# Mutating a minibinder against the signal recognition particle 19 kDa protein

The target was the signal recognition particle 19 kDa protein from Thermoplasmata, or possibly one domain of it.

Target sequence: MRDKWVIWPIYIDATASRKQGRKISRERAVKNPTADDIVKAAKKLGLNPVKEEKSYPKRWWRREGRVLVDKKERKMSILVKIAENVKQSKLNI

Its binding site combined nonpolar side chains, including W8, Y56, P57 and W60, with many positive ones, including K23, K54, K58, R66 and K75. The binder, 86 residues long, met this surface mainly through its fourth helix.

Starting binder: ESIFELAEKFAEKILGKEDLELFERFKKILKEYRGSSFFTVNLSEFYRGLKSNYESGKISEKFVVEMFESFMDMVEDHFEDEKENQ

All structures and binding effects described here were predicted by computation, and none was measured. Each trial was compared with its parent, the best design up to that point. Below, residues belong to the binder unless labelled as the target's.

## Trial 1: E69D and D77A

Changing E to D at position 69 and D to A at position 77 was predicted to impair binding severely. In the parent's fourth helix, E69 formed a salt bridge with target K54, while D77 hydrogen-bonded to target Y11 and paired with target K23 and K75. The variant could not be placed reliably, perhaps because one acid was shortened and the other removed.

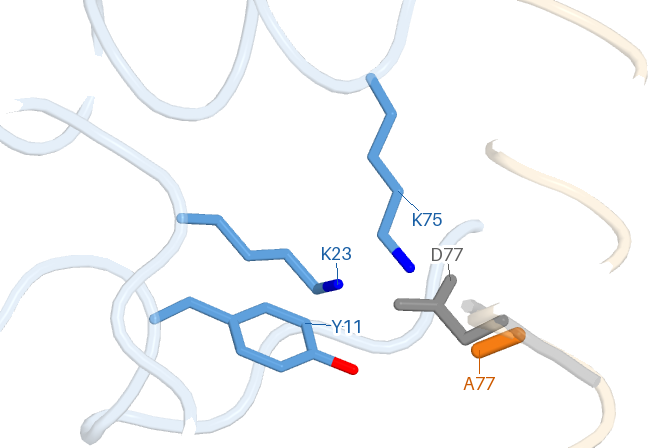
D to A at position 77 near target Y11, K23 and K75, with the old side chain gray, the new one orange and target residues blue. These views use one predicted model apiece and draw its polar contacts as dashes; the text follows the consensus of the predictions, so the two can differ.

## Trial 2: N42D, S70D and E84D

The modelled interaction got much weaker with N to D at position 42, S to D at position 70 and E to D at position 84. N42 had hydrogen-bonded to target K58, S70 had rested against target W8 and P57, and E84 had grazed target R74. No dependable complex emerged. Burying a charge at position 70 may have been costly.

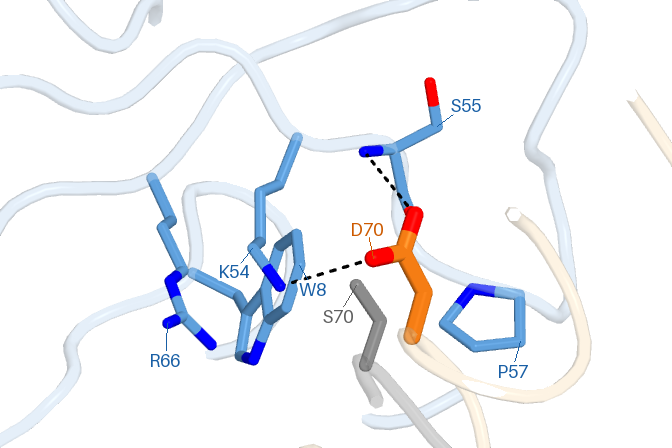
S to D at position 70, beside target W8, S55 and P57.

## Trial 3: D73K

A single mutation, D to K at position 73, was predicted to improve binding. This fourth-helix residue gave up salt bridges with target R2 and R66 and lay against target V6 instead. E69 switched from target K54 to target R66, D81 gained packing against target K23, and F63 lost contact with target S55. Lysine's long hydrocarbon stem may have suited the valine while E69 took over the arginine. The variant became the parent.

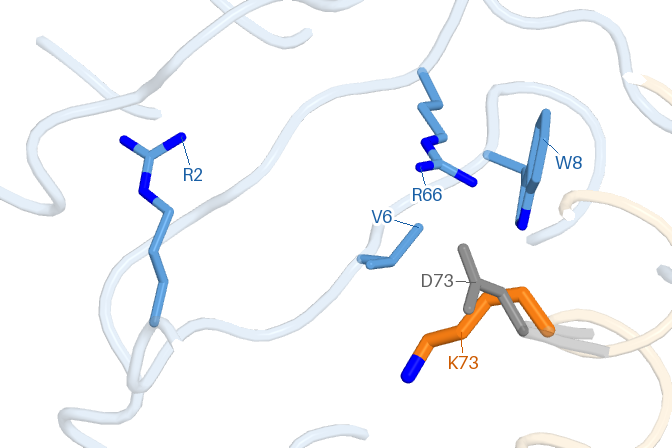
D to K at position 73, among target R2, V6, W8 and R66.

## Trial 4: E45I and N53D

With E to I at position 45 and N to D at position 53, the design came out far behind in the prediction. These third-helix residues had only brushed target K58 and W60, respectively. Such light contacts did not explain why the variant lacked a credible binding mode.

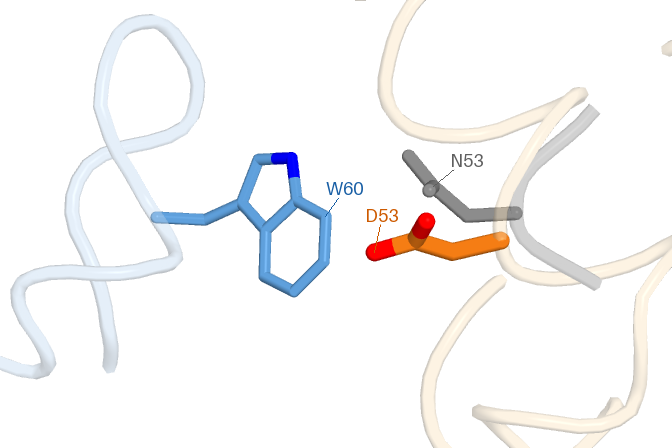
N to D at position 53, near target W60.

## Trial 5: E18Y, E21K and E80F

Together, E to Y at position 18, E to K at position 21 and E to F at position 80 made the modelled interaction stronger. Positions 18 and 21, in the first and second helices, had no lasting target contact before or after. Neither had E80, but F80 packed against target W5, plausibly extending the fourth helix's interface with an aromatic pair. All three mutations were carried forward.

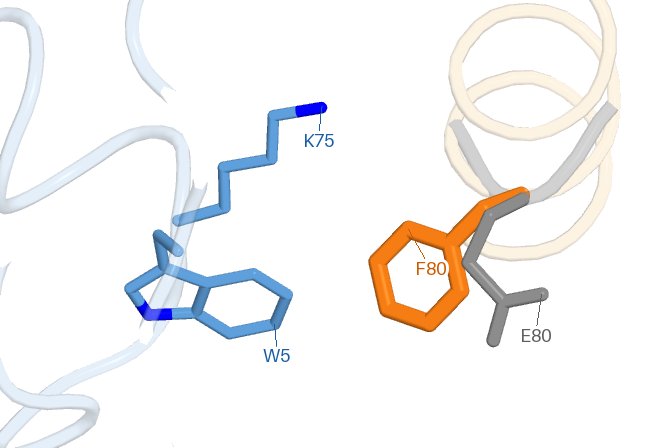
E to F at position 80, with target W5 and K75.

## Trial 6: F63E and M67S

The variant with F to E at position 63 and M to S at position 67 was far inferior by the score. F63 had packed against target W60 and R63, and M67 against target P57 and W60. The binder now sat differently, with E63 just reaching target K58 and S67 skimming target W60. The polar replacements probably covered the tryptophan poorly.

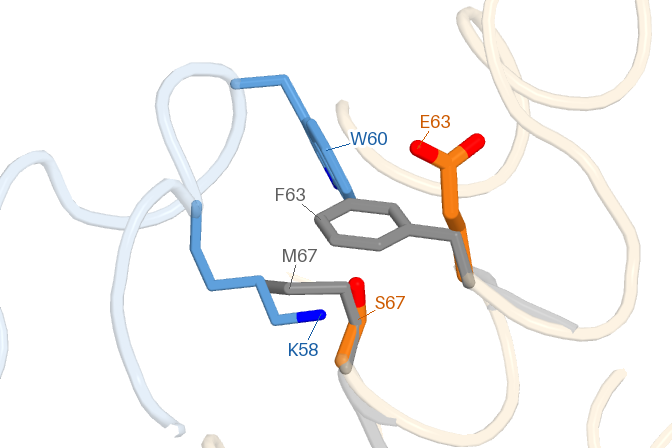
F to E at position 63 and M to S at position 67 near target K58 and W60, with the old binder superimposed on the new pose.

## Trial 7: K28R and N42E

Mutating K to R at position 28 and N to E at position 42 put the design ahead in the prediction. Position 28, in the second helix, had no persistent target contact in either form. In the third helix, E42 turned a hydrogen bond with target K58 into a salt bridge, a likely benefit of matching its charge. E66 gained packing against target K54 and a hydrogen bond to the backbone of target S55, while M67 traded target P57 for S55. Both mutations joined the parent.

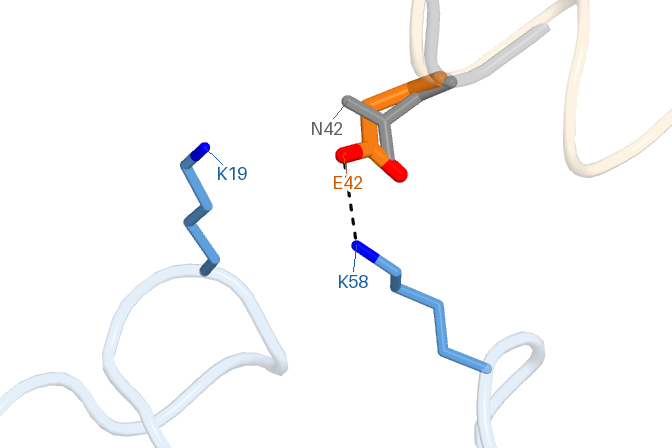
N to E at position 42, with target K19 and K58.

## Trial 8: E42W and S70F

Predicted binding fell sharply after E to W at position 42 and S to F at position 70. E42 had paired with target K58, and S70 had nestled against target W8 and P57 while hydrogen-bonding to the backbone of target S55. The variant had no reliable placement. Tryptophan lacked the charge, and phenylalanine may have been too bulky for serine's space.

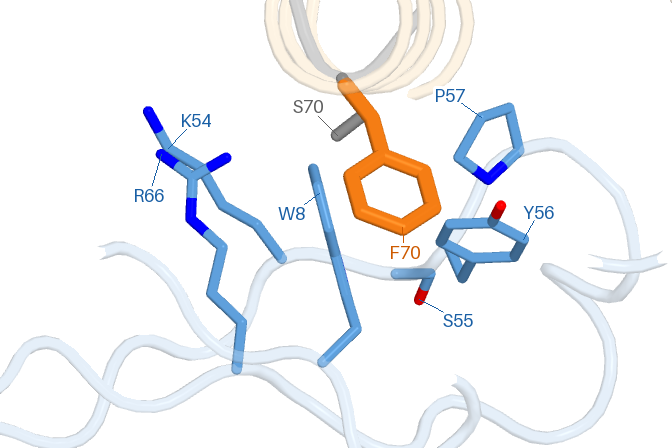
S to F at position 70 near target W8, S55 and P57, overlaid on the parent's pose.

## Trial 9: D77G and D81V

Changing D to G at position 77 and D to V at position 81 greatly weakened the modelled interaction. Both aspartates had paired with target K75; D77 also engaged target Y11, and D81 target K23 and M76. No convincing complex remained. The target's lysines presumably missed these charges, and glycine may have loosened the helix.

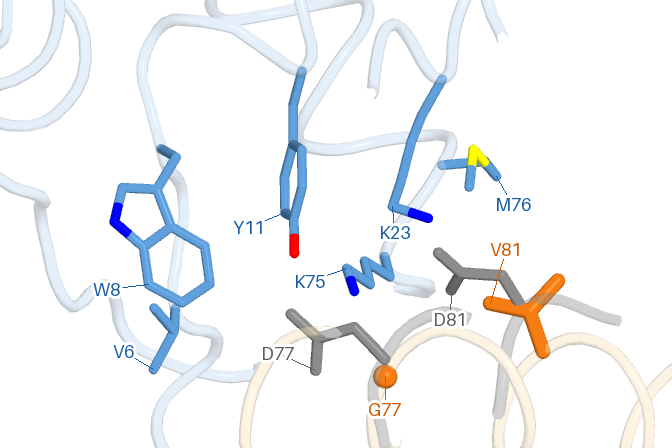
D to G at position 77 and D to V at position 81 near target Y11, K23 and K75, overlaid on the parent's pose.

## Trial 10: M67S

On its own, M to S at position 67 was predicted to impair binding greatly. Methionine had lain against target S55 and W60, whereas serine held no consistent contact. E66 also lost its hold on target K54 and S55, and D81 its packing against target K75. A long nonpolar side chain here appeared to support the wider interface.

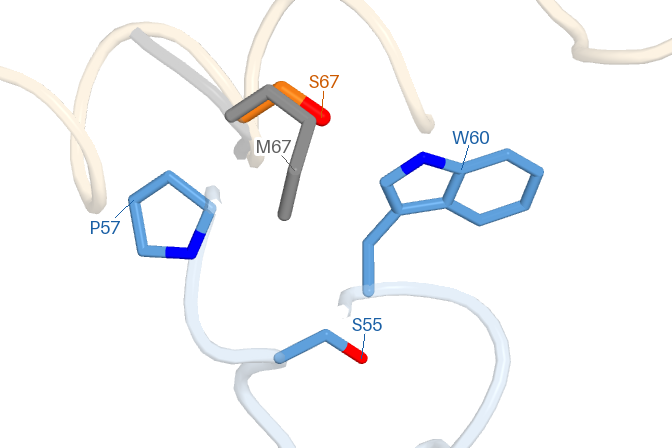
M to S at position 67, facing target S55, P57 and W60.

## Trial 11: E42N and K73D

Two reversions, E to N at position 42 and K to D at position 73, came out behind in the prediction. The salt bridge to target K58 became a hydrogen bond again. D73 gave up target V6 and paired with target R66, which E69 lost, while F63 regained target S55. This agreed with the earlier gains without separating the two positions.

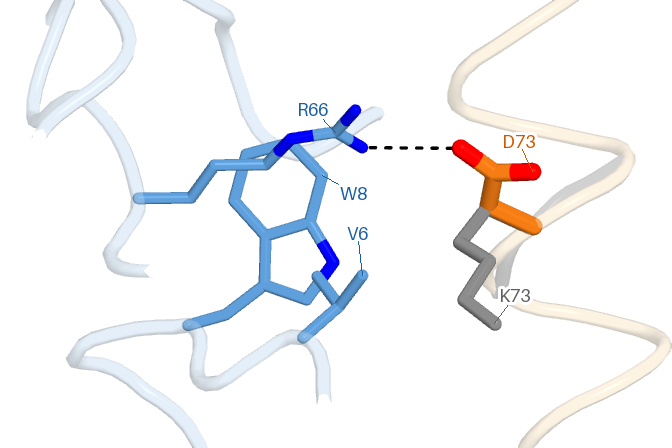
K to D at position 73, beside target V6, W8 and R66.

## Trial 12: F80E

Reverting F to E at position 80 made the modelled interaction weaker. Contact with target W5 disappeared, as did the packing of D81 against target K75. Because Y18 and K21 stayed, this trial isolated a contribution from the phenylalanine.

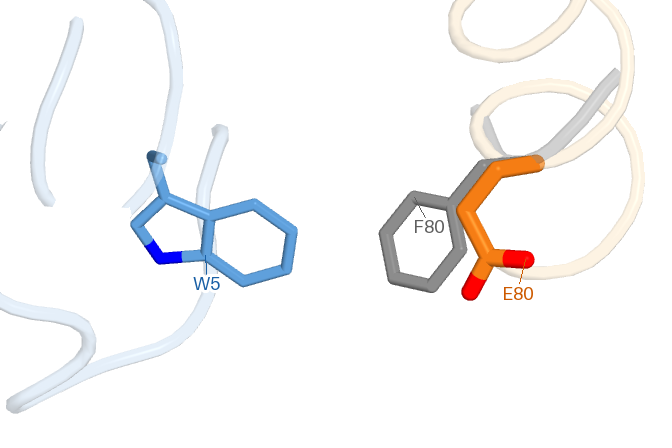
F to E at position 80, next to target W5.

## Trial 13: F46T and M67L

Combining F to T at position 46 with M to L at position 67 gave a design much inferior by the score. F46, in the third helix, had rested on target P57, a contact threonine lost. L67 kept target W60 but not S55. Either loss of packing could have been responsible.

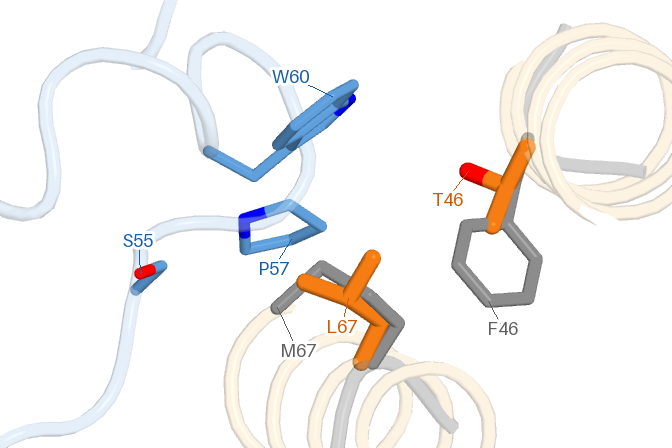
F to T at position 46 and M to L at position 67, with target S55, P57 and W60.

## Trial 14: M74D, D77Y and E84A

A large predicted loss followed M to D at position 74, D to Y at position 77 and E to A at position 84. M74 had covered target Y56, P57 and K58, D77 had engaged target Y11 and K75, and E84 had paired with target R74. The binder's placement became uncertain, possibly because a charge now faced nonpolar surface while two useful acids were gone.

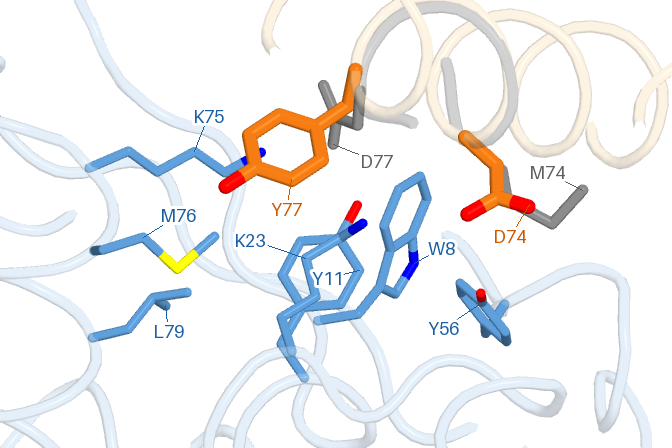
M to D at position 74 and D to Y at position 77 near target Y11, Y56 and K75, overlaid on the parent's pose.

## Trial 15: N53T, S70Q and K73G

The design fell far behind in the prediction with N to T at position 53, S to Q at position 70 and K to G at position 73. Q70 still touched target W8 and P57 but hydrogen-bonded to target R66 instead of the target's S55 backbone. T53 lost a faint contact with target W60, and G73 lost target V6. E66 also left target K54, and E69 lost its salt bridges with target K54 and R66. The new hydrogen bond apparently could not compensate.

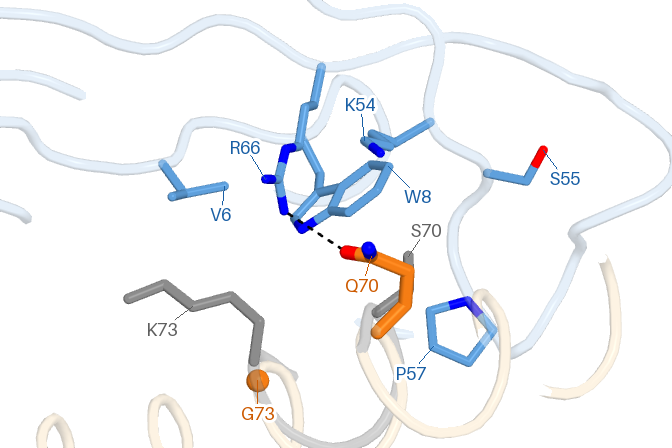
S to Q at position 70 and K to G at position 73, among target V6, W8, S55 and R66.

## Trial 16: E45S and E66K

Mutating E to S at position 45 and E to K at position 66 was predicted to impair binding heavily. E45 had only grazed target K58, but E66 had held target K54 and the backbone of target S55. No trustworthy arrangement was found, perhaps because K66 repelled target K54.

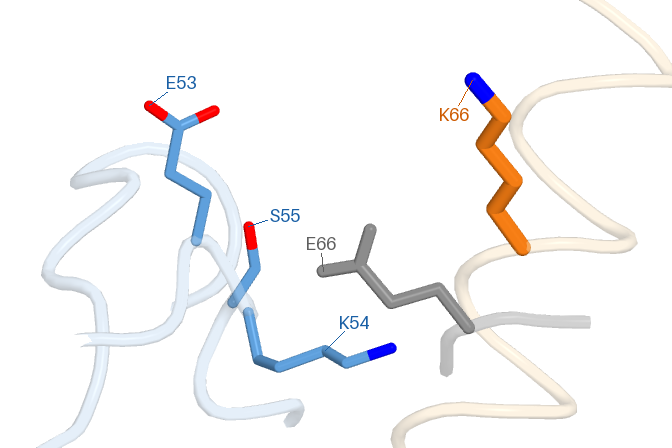
E to K at position 66, beside target E53, K54 and S55.

## Trial 17: E45V, E69V and K73F

The modelled interaction became far weaker with E to V at position 45, E to V at position 69 and K to F at position 73. In the parent, E45 brushed target K58, E69 bridged target K54 and R66, and K73 lay on target V6. The variant could not be positioned with confidence. Lost charge pairing or crowding by the new ring may have contributed.

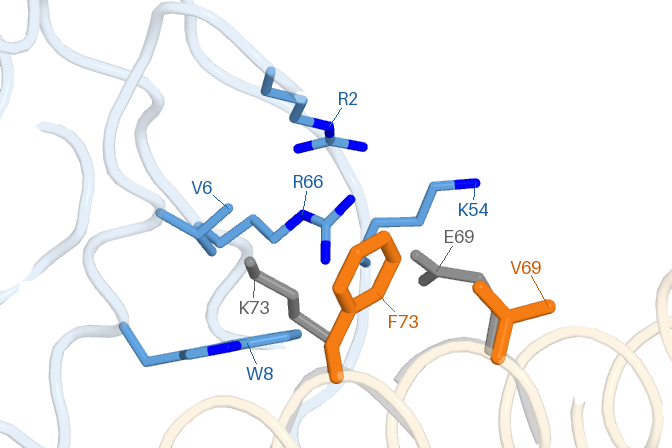
E to V at position 69 and K to F at position 73, near target V6, K54 and R66.

## Trial 18: H78D and E84P

By the score, H to D at position 78 with E to P at position 84 was greatly inferior. D78 formed a salt bridge with target K23, which histidine had scarcely reached, but D81 lost that lysine. P84 gave up target R74, and E69 lost target K54. The new acid may merely have competed with D81, and proline may have distorted the helix end.

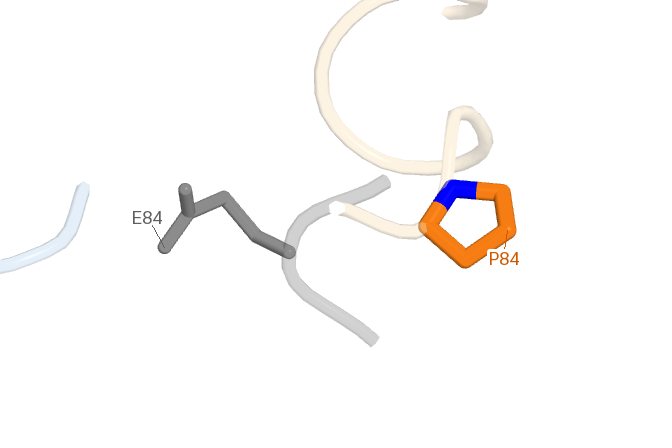
E to P at position 84, with the old binder superimposed on the new pose and no target residue near enough to draw.

## Trial 19: E45Y, E66W and D81Y

Introducing E to Y at position 45, E to W at position 66 and D to Y at position 81 left the design far behind in the prediction. E45 had skimmed target K58, E66 had engaged target K54 and S55, and D81 had paired with target K23 and K75. No well-defined complex resulted, suggesting that bulky neutral rings were poor substitutes for acids among these lysines.

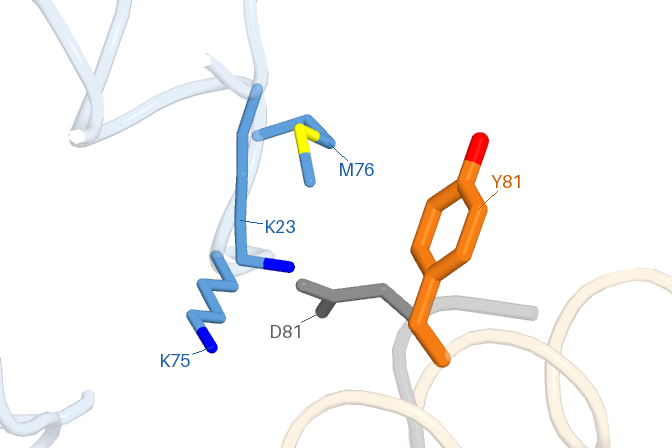
D to Y at position 81 near target K23, K75 and M76, overlaid on the parent's pose.

## The resulting design

The best design came from trial 7 and was predicted to bind far better than the start, with a confidently modelled interface. It carried Y18, K21, R28, E42, K73 and F80.

Final binder: ESIFELAEKFAEKILGKYDLKLFERFKRILKEYRGSSFFTVELSEFYRGLKSNYESGKISEKFVVEMFESFMKMVEDHFFDEKENQ

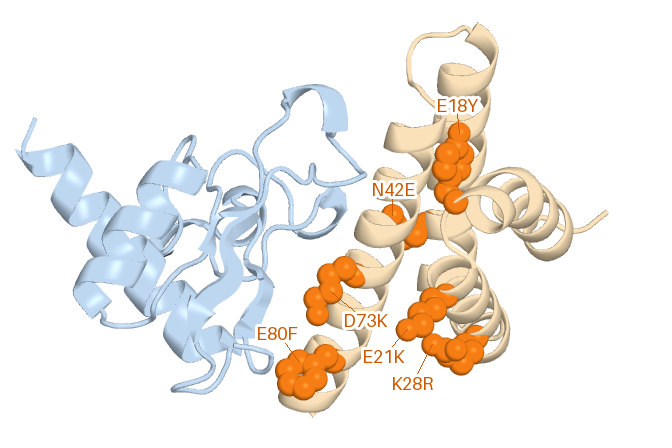
The final complex, with the target pale blue, the binder pale orange and side chains that differ from the start as orange spheres.

## What this target wanted from a binder

The predictions favored a fourth helix combining nonpolar packing with well-placed acids. F63 and M67, helped by loop residue I59, covered target W60, while M74 and the third helix's F46 covered target P57. Single mutations supported methionine over serine at position 67, phenylalanine over glutamate at position 80 beside target W5, and lysine over aspartate at position 73 beside target V6, despite the site's positive charge.

Acids were favored at position 42 for target K58, positions 66 and 69 around target K54 and R66, positions 77 and 81 around target K75 and K23, and position 84 for target R74. A small hydrogen-bonding serine suited position 70. These preferences were less certain individually, because they came from combined mutations.

The predictions disfavored variants that put short polar or acidic residues on the nonpolar patch, added bulk or charge at position 70, removed or reversed the interface acids paired with target lysines, or placed glycine or proline in the fourth helix.